An asparagine sits in the middle of this site, a small polar side chain on a helix that also presents an isoleucine and a leucine. The helix belongs to our target, PaaC, a subunit of bacterial phenylacetate-CoA oxygenase, and our binder is a nanobody.

Here is the target: MKNEEALFRYAVRMGDNSLVLGHRLSEWCGHGPQLEEDIAQTNIALDLIGQARNYLTYAGEVEGKGRSEDDLAYLRTDREYLNVHLVELHKGDYAYTIARSFLFDAFHLALQQALTTSTDERLKGIAEKAVKEVAYHLRHSSEWLIRFGDGTDESHERAQNALDDLWRYTGELFVPDEAEEVLAKAGVVPHLKDIQAEWSATVDRVLKEATLKRPADGWMASGGKKGVHTEHLGPMLAEMQTLQRTYPGVEW

And here is the starting nanobody: ELQLVESGGGLVQAGGSLTVSCAASGSTISNYDMGWSRQAPGKERELVALIQNSGKIIYADTVKGRFTISRDNAKNTLYLQMNSLKPEDTAMYYCAALLRDSEQYEPTYYWGQGTQVTVSG

The predicted pose of the binder on its target:
């Protein structure tokens, strides 16, 4: 795989992860458990959608075929989306959303921090802006996970059940595809095993404070990096893409 | 300290349009994320729309395509244009402003007193 092809796929994945998670969080808008949480999830969703626009804009430039960030978001099928499975899962209850966000936020912050030293000036610049947002996202999801874990017996059980269900989707974050291998070997992006070490340290620290148990490793879901997704992505994309086509000029 | 005052509410027929406004004083709104929430009788408050200080916008699914949030920093005012109104849009509409601090995990919130919108069938 040529470096330009690897960079395109990498930028698309960065964009797709943020776009898909951002859209899942936006489903809470108007439906949050309390108004402040509704606003917080909506703000986090907008942060992620903005990051997605930045990465997809760069992806279109690297590709050089005249596709804008909107073309990449609205005209690709689920087989062309390169996001990991973790971000496409249905929102569940609030504990499930918080646990999913925490597991991704810990990864996303470590990754964006490492990208602030990338030799690619555009990846570096996007990451420098994103790091401040994602630090807030991790702080928010960590504090809520701690509240659930140290709360009532019911809130603790919901948080633990969510972690146990979500754990099989975390392995994919750290298994590099060809694009990630090419760019890591070239010194452009971090090696995912270094990101995994940082992620694991953060997860262990926060779960201990939350009095939650780290689930045992087992079989891990994969395929999102190759365009093979769960049943959750197709319906989400259809809804997102149908609204844009039906109401031209509506911002996403 | 930032103060928010909503206006422009009233009675409107289903299918009609209305614009509500939120005038800010005591500080400029340019650095704030801002939004509209509403509370229908017997229901909890729900977020309607949010606009970040960067200009990024999101709407609740129940109002997408019908409502438009905007801000005018020169007039220090937030707007909500409501089109194709339905009886279920009947609610008290509240303006909100919030400031996220990188050193705090909870934002500082500012709230208005609300303006009533009533949509009759």
């Amino acid at each position: 795989m040529k470096n330009e092809e690897a960079l395109f796929r990498y930028a698309v994945r960065m964009g797709d992860n943020s776009l898909v998670l951002g859209h899942r969080l936006s489903e809470w808008c108007g439906h949050g458990p309390q108004l402040e949480e509704d606003i917080a999830q909506t703000n986090i969703a907008l942060d992620l959608i903005g990051q997605a626009r930045n990465y997809l804009t760069y992806a279109g430039e690297v590709e050089g075929k005249g596709r804008s960030e909107d073309d990449l978001a609205y005209l690709r099928t689920d087989r062309e989306y390169l996001n990991v499975h973790l971000v496409e899962l249905h929102k569940g209850d609030y504990a499930y959303t918080i646990a999913r966000s925490f597991l991704f936020d810990a990864f996303h912050l470590a990754l964006q921090q490492a990208l602030t030293t990338s030799t690619d000036e555009r990846l570096k610049g996007i990451a420098e802006k994103a790091v401040k947002e994602v630090a807030y996202h991790l702080r928010h999801s960590s504090e809520w996970l701690i509240r659930f874990g140290d709360g009532t017996d019911e809130s603790h059980e919901r948080a633990q059940n969510a972690l146990d269900d979500l754990w099989r989707y975390t392995g994919e974050l750290f298994v590099p595809d060809e694009a990630e291998e090419v760019l890591a070997k070239a010194g452009v992006v971090p090696h995912l095993k270094d990101i995994q070490a940082e992620w694991s340290a953060t997860v262990d620290r926060v779960l201990k404070e939350a009095t939650l148990k780290r689930p045992a490793d087992g079989w891990m879901a994969s395929g999102g990096k190759k365009g093979v997704h769960t049943e959750h992505l197709g319906p989400m994309l259809a809804e997102m893409q149908t609204l844009q086509r039906t109401y031209p000029g509506v911002e996403w | 300290e930032l103060q928010l005052v909503e206006s422009g509410g009233g009675l409107v027929q289903a299918g009609g349009s209305l614009t509500v406004s939120c005038a800010a004083s005591g500080s400029t709104i340019s650095n704030y994320d801002m939004g509209w929430s509403r509370q229908a009788p017997g229901k909890e408050r729900e977020l309607v729309a949010l606009i970040q200080n960067s200009g990024k916008i999101i709407y609740a699914d129940t109002v997408k395509g019908r409502f438009t949030i905007s801000r005018d920093n020169a007039k220090n005012t937030l707007y909500l244009q409501m089109n194709s109104l339905k009886p279920e849009d009947t609610a008290m509409y509240y303006c909100a402003a919030l400031l996220r601090d990188s050193e705090q995990y909870e934002p500082t919130y500012y709230w208005g007193q609300g303006t009533q919108v009533t949509v009759s069938g």

Every structure and every effect on binding here is a prediction model's judgment of the interface, not a measurement. Numbering runs sequentially along each chain, with no antibody scheme.

That asparagine is the target's Asn43, and its hydrophobic neighbours are Ile39 and Leu46. The nanobody's CDR2 covers the Leu46 end of this stretch, its framework covers the other end, and its CDR3 reaches across to the target's Tyr136 and Arg139. Each round makes one swap in the running best and compares the two.

We begin with Leu50→Glu in CDR2, where the leucine lies against the target's Thr42 and Asn43. The variant scores far below the starting design. It has no reliably predicted pose, so we cannot read new contacts, but the likely problem is a charge shut away from water without a positive partner.

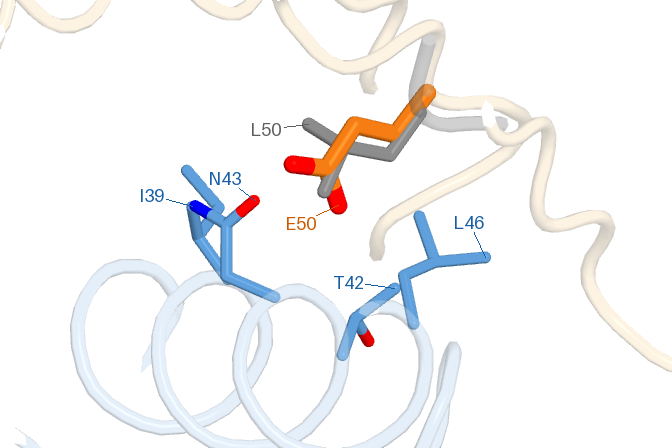
Leu50→Glu, laid onto the earlier pose, with the old side chain gray, the new one orange and the target's Ile39, Thr42, Asn43 and Leu46 blue. In every panel, a dashed line is a polar contact in that particular model; the description keeps to bonds found in a majority of the models.

Next comes Tyr109→Asn in CDR3. The tyrosine rests on the target's Glu36 and Ile39. Computed binding goes down. The asparagine hydrogen-bonds to Glu36 but leaves Ile39, and farther off the binder's Lys56 loses the target's Leu46. A small polar group seems a poor trade for a ring that covers hydrophobic surface.

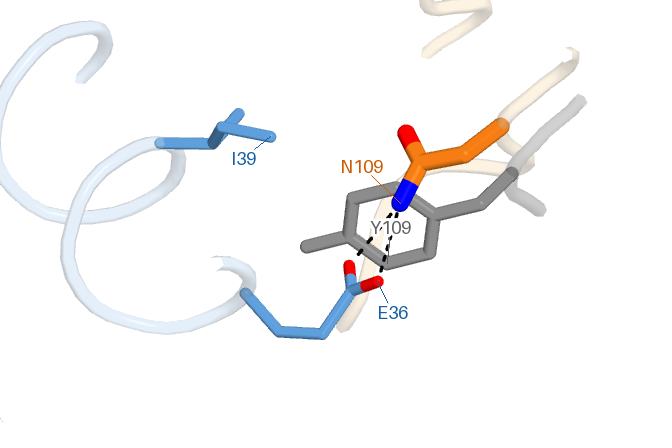
Tyr109→Asn beside the target's Glu36 and Ile39.

Back in CDR2, we have Gln52→Glu. This glutamine hydrogen-bonds to the target's Asp47 and to both the backbone and side chain of Asn43, while touching Leu46. Predicted affinity decreases sharply, and no dependable pose emerges. Glutamate has nearly the same shape, but it lacks the amide's hydrogen-bond donor and would probably be repelled by Asp47.

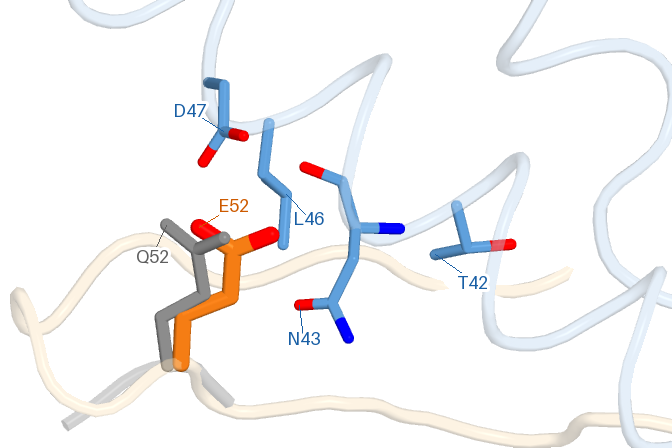
Gln52→Glu, laid onto the earlier pose, with the target's Thr42, Asn43, Leu46 and Asp47.

Round four is Leu98→Arg, at a CDR3 leucine that touches the target's Ile39. The swap is predicted to weaken binding. Arginine gives up Ile39 to lie against the target's Tyr136 and hydrogen-bond to it, and several contacts elsewhere shift. Apparently the new partner does not repay the lost hydrophobic contact.

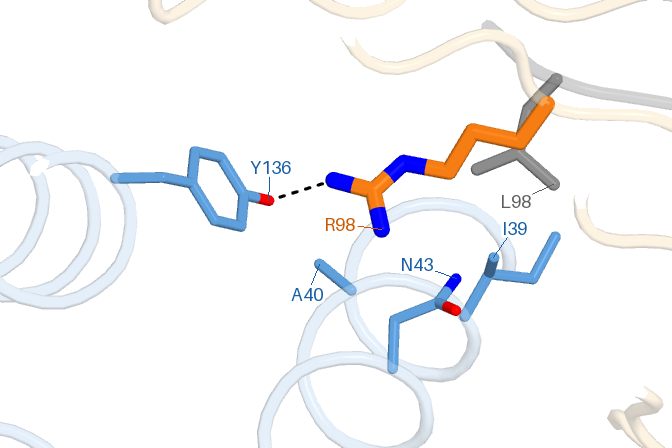
Leu98→Arg among the target's Ile39, Ala40, Asn43 and Tyr136.

Now consider Lys56→Arg in CDR2. The lysine leans on the target's Leu46 and hydrogen-bonds to its backbone. Computed binding goes up, and this variant becomes the running best. Arginine keeps those interactions, touches the target's Gly50 and forms a salt bridge with its Glu133. The charge is unchanged, so the benefit plausibly comes from longer reach and a broad head group able to serve several partners.

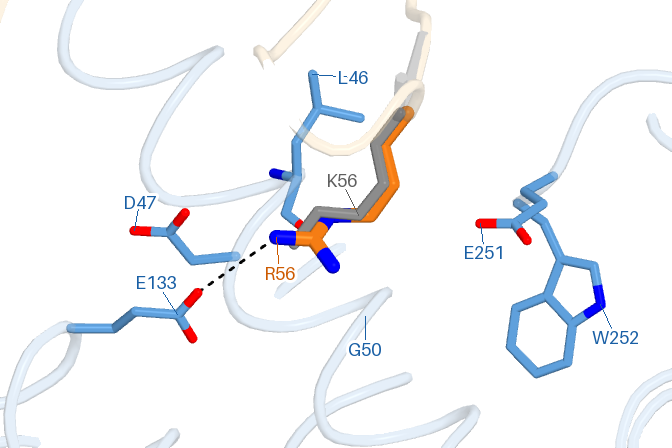
Lys56→Arg with the target's Leu46, Asp47, Gly50 and Glu133.

With Arg56 in place, round six tries Leu50→Glu on the new background, where the leucine still meets the target's Thr42 and Asn43. Predicted affinity decreases steeply. Again the complex cannot be placed with confidence, which suggests that the arginine cannot offset an acid at this position.

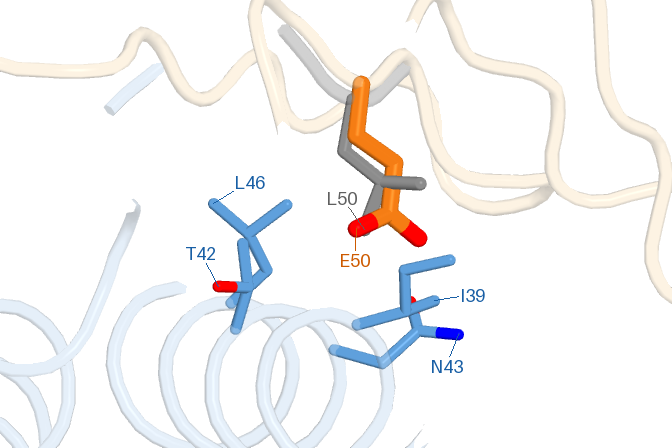
Leu50→Glu, overlaid on the earlier pose near the target's Ile39, Thr42, Asn43 and Leu46.

We return to the CDR3 leucine on the target's Ile39 with Leu98→Ser. This one scores far below the running best. Serine hardly reaches Ile39, and the binder's Leu47 loses that residue too. The binder's Gln52 also drops its hydrogen bonds to the target's Asp47 and Asn43 backbone, although CDR3 gains contacts elsewhere. The leucine's bulk may help seat the whole binding face on the helix.

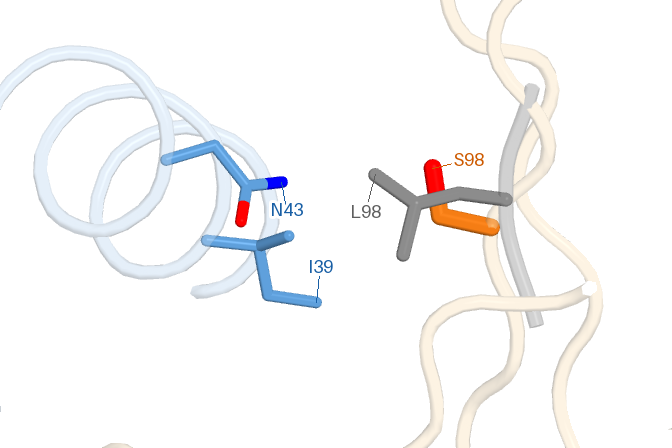
Leu98→Ser near the target's Ile39 and Asn43.

Over in CDR1, the swap is Asp33→Tyr. In the running best, the aspartate accepts a hydrogen bond from the target's Asn43. Computed binding goes down. The ring presses against Asn43 without that bond, and the binder's Arg56 stops packing against the target's Leu46. Some contacts form elsewhere, but this spot seems to prefer a short polar group.

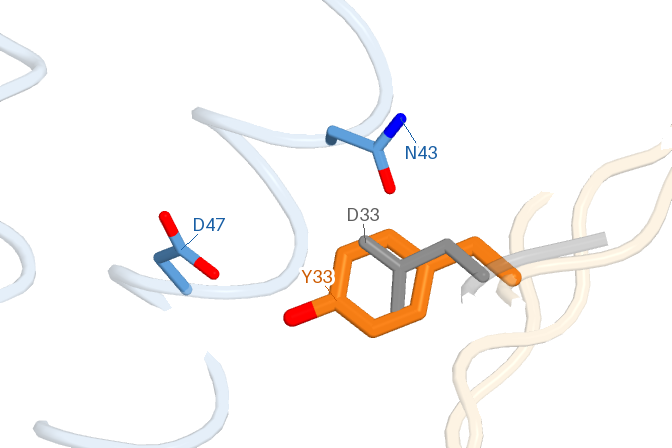
Asp33→Tyr facing the target's Asn43 and Asp47.

Round nine brings Ser102→Glu, at a CDR3 serine whose backbone hydrogen-bonds to the target's Arg139. Predicted affinity is about the same, so the serine stays. Glutamate makes the same backbone bond and no salt bridge. Since the interaction runs through the main chain, the side chain may matter little.

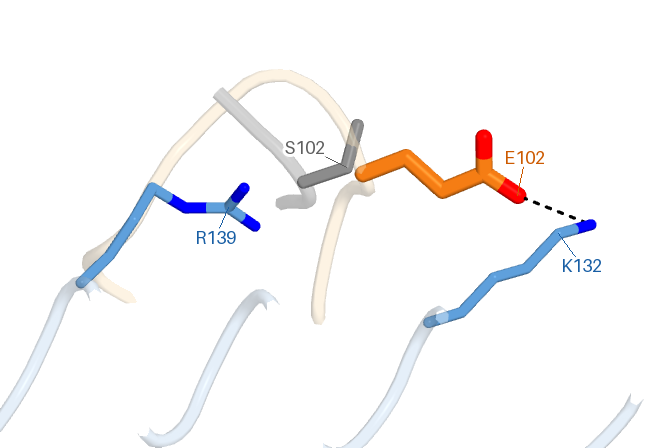
Ser102→Glu with the target's Lys132 and Arg139.

Then we have Ile57→Met in CDR2, where the isoleucine only grazes the target's Leu46 and Glu251. The variant scores level with the running best and is not kept. Methionine merely brushes the target's Leu46 and Trp252, so we have probably traded one marginal contact for another.

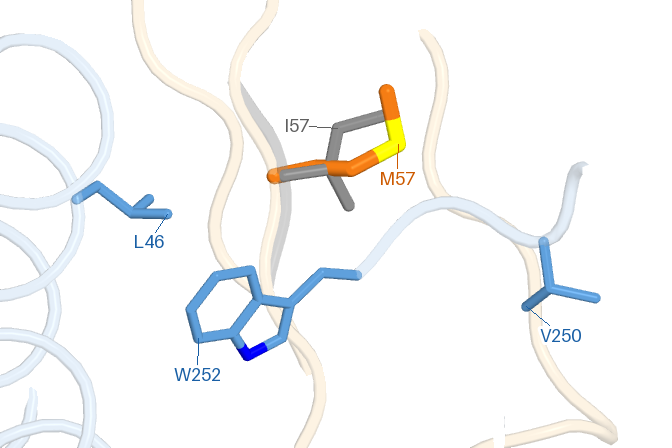
Ile57→Met near the target's Leu46, Val250 and Trp252.

What about Tyr109→Trp? In the running best, this tyrosine covers the target's Glu36 and Ile39 and hydrogen-bonds to the Glu36 backbone. The change is predicted to weaken binding. Tryptophan covers both residues but loses the bond, and the binder's Leu98 comes off Ile39. Taken with the asparagine variant, this suggests that the position wants both tyrosine's ring size and its hydroxyl.

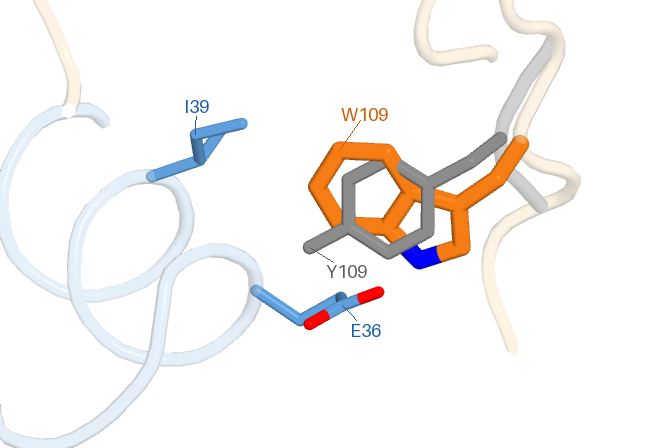
Tyr109→Trp against the target's Glu36 and Ile39.

Round twelve is Ile58→Leu in CDR2. The isoleucine sits among the target's Ser26, Cys29, Thr42 and Leu46. Predicted affinity increases, and Leu58 joins Arg56 in the running best. Leucine touches the very same residues, so the contacts alone do not explain the gain. Perhaps moving the branch one carbon outward lets it settle more comfortably.

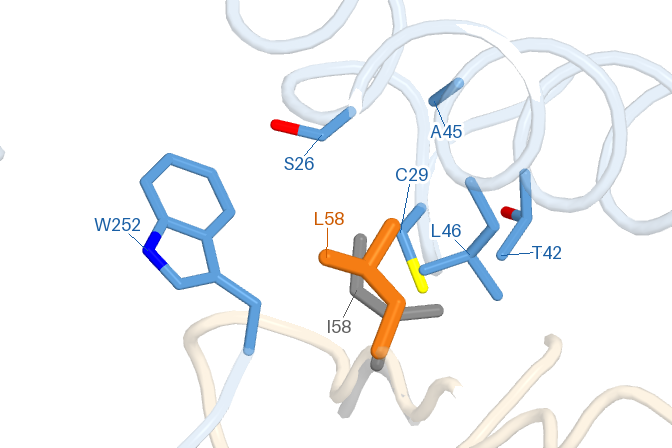
Ile58→Leu amid the target's Ser26, Cys29, Thr42, Ala45 and Leu46.

We stay there for Leu58→Ser, replacing the leucine that now fills that patch. The variant scores below the running best. Serine retains the target's Leu46 but loses Ser26, Cys29 and Thr42. Most likely it is too small and polar to fill the space that either branched side chain occupies.

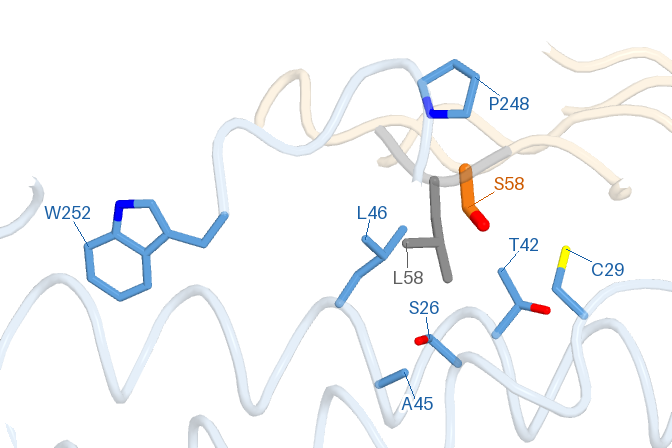
Leu58→Ser with the target's Ser26, Cys29, Thr42, Ala45 and Leu46.

Next door, Ile57→Phe replaces a side chain that just skims the target's Leu46. Computed binding holds steady, and the isoleucine remains. The ring finds the target's Glu251, while the binder's Glu106 loses its salt bridge to the target's Arg147. Those changes may cancel, or, as methionine also suggests, this edge position may contribute little.

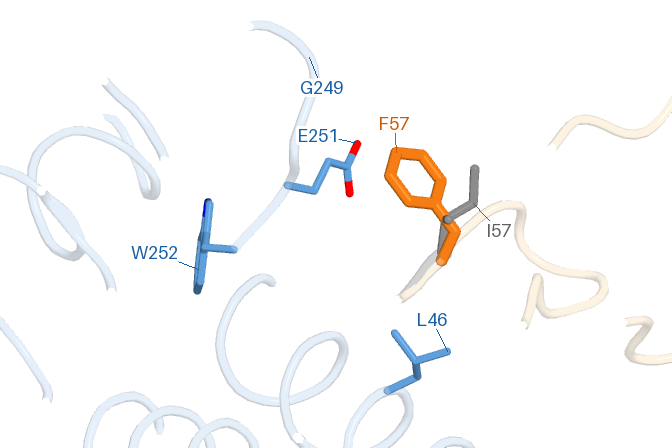
Ile57→Phe beside the target's Leu46, Gly249, Glu251 and Trp252.

In round fifteen we have Asp33→Asn, where the aspartate touches the target's Asn43 and hydrogen-bonds to it. Predicted affinity is essentially unchanged, so we keep the aspartate. Asparagine preserves the hydrogen bond. Set beside the tyrosine result, this implies that size and hydrogen bonding matter more here than charge.

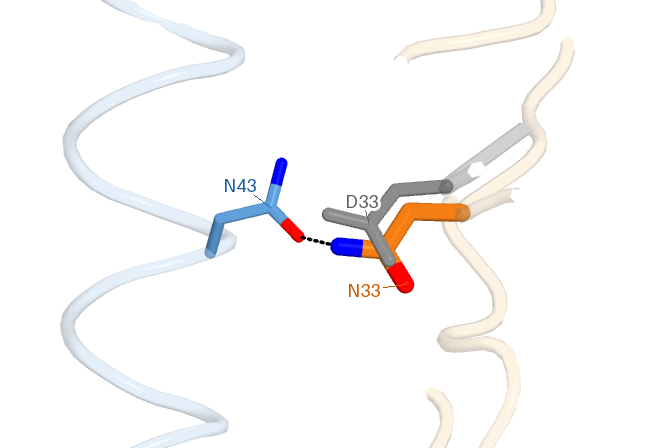
Asp33→Asn next to the target's Asn43.

Now take Leu50→Thr, at the CDR2 leucine over the target's Thr42 and Asn43. Computed binding goes down. Threonine touches the target's Thr42 and Leu46 but leaves Asn43, which also loses its contacts with the binder's Asp33 and Arg100. A smaller neutral residue seems less disruptive than glutamate, yet unable to support the packing around Asn43 as leucine does.

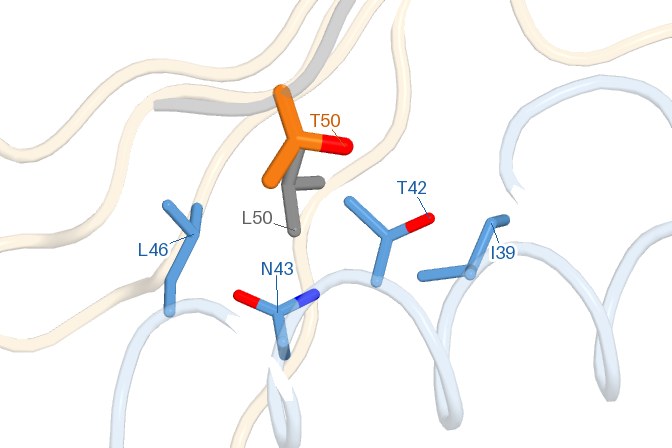
Leu50→Thr over the target's Ile39, Thr42, Asn43 and Leu46.

Moving to CDR3, we have Gln104→Asp, at a glutamine in only glancing contact with the target's Arg139. The swap is predicted to strengthen binding, and it is carried forward. A backbone hydrogen bond now links the aspartate to Arg139, and the binder's Ser102 and Tyr105 engage the target's Lys132. In exchange, the binder's Arg56 loses its salt bridge, and its Arg100 comes off the target's Asn43 and Tyr136. A more acidic loop may settle better near Lys132 and Arg139, though with so much shifting we cannot credit any single contact.

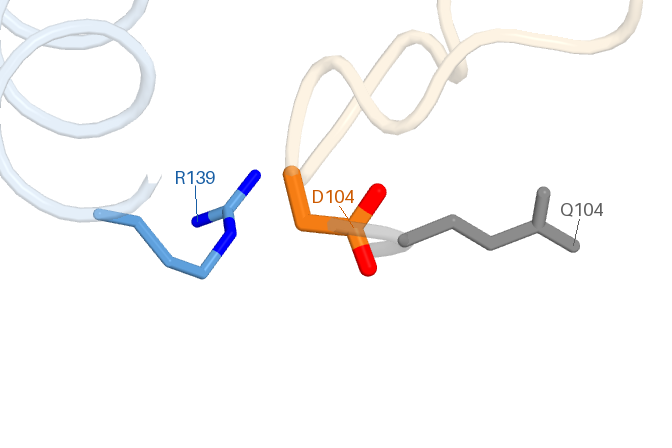
Gln104→Asp by the target's Arg139, with the old binder laid onto the new pose.

The best design of the series therefore carries Lys56→Arg + Ile58→Leu + Gln104→Asp. It scores far above the start, and its interface is predicted with confidence.

Here is its sequence: ELQLVESGGGLVQAGGSLTVSCAASGSTISNYDMGWSRQAPGKERELVALIQNSGRILYADTVKGRFTISRDNAKNTLYLQMNSLKPEDTAMYYCAALLRDSEDYEPTYYWGQGTQVTVSG

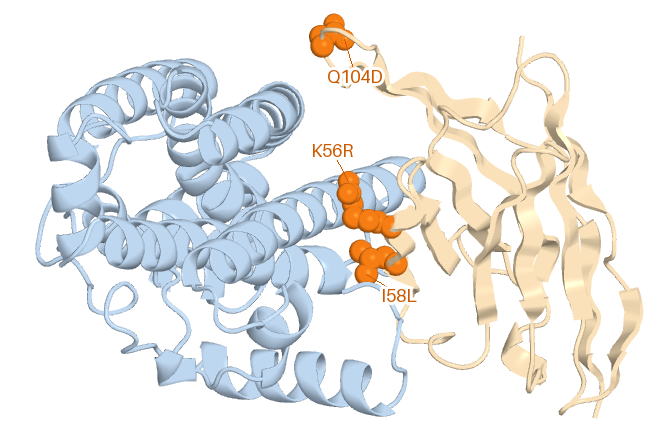
The whole final complex, with the target pale blue, the binder pale orange and the side chains that differ from the start as orange spheres.

So what does this target want from a binder? The predictions favor well-fitted hydrophobic side chains along its central helix. The binder's Leu50 and Leu58 cover the region around the target's Thr42, and Tyr109 covers the target's Ile39 while bonding to the nearby backbone. Leucine is also favored at binder position 98, although its direct contact with Ile39 does not stand out in the final model. The framework's Leu47 and Trp111 extend this surface, but no round tests them.

Around the target's Asn43 and Asp47, the predictions favor matched polar partners: glutamine at binder position 52, and aspartate or asparagine at 33. Farther out, they favor arginine at 56 and aspartate at 104, while 57 and 102 tolerate the swaps tried.

What the predictions count against most is an acid at binder position 50 or 52, or a serine at 98. They also disfavor small polar residues at 50, 58 and 109, arginine at 98, and extra bulk at 33 or 109. On this helix, the favored side chain is the one that fills its space and preserves the hydrogen bonds around it.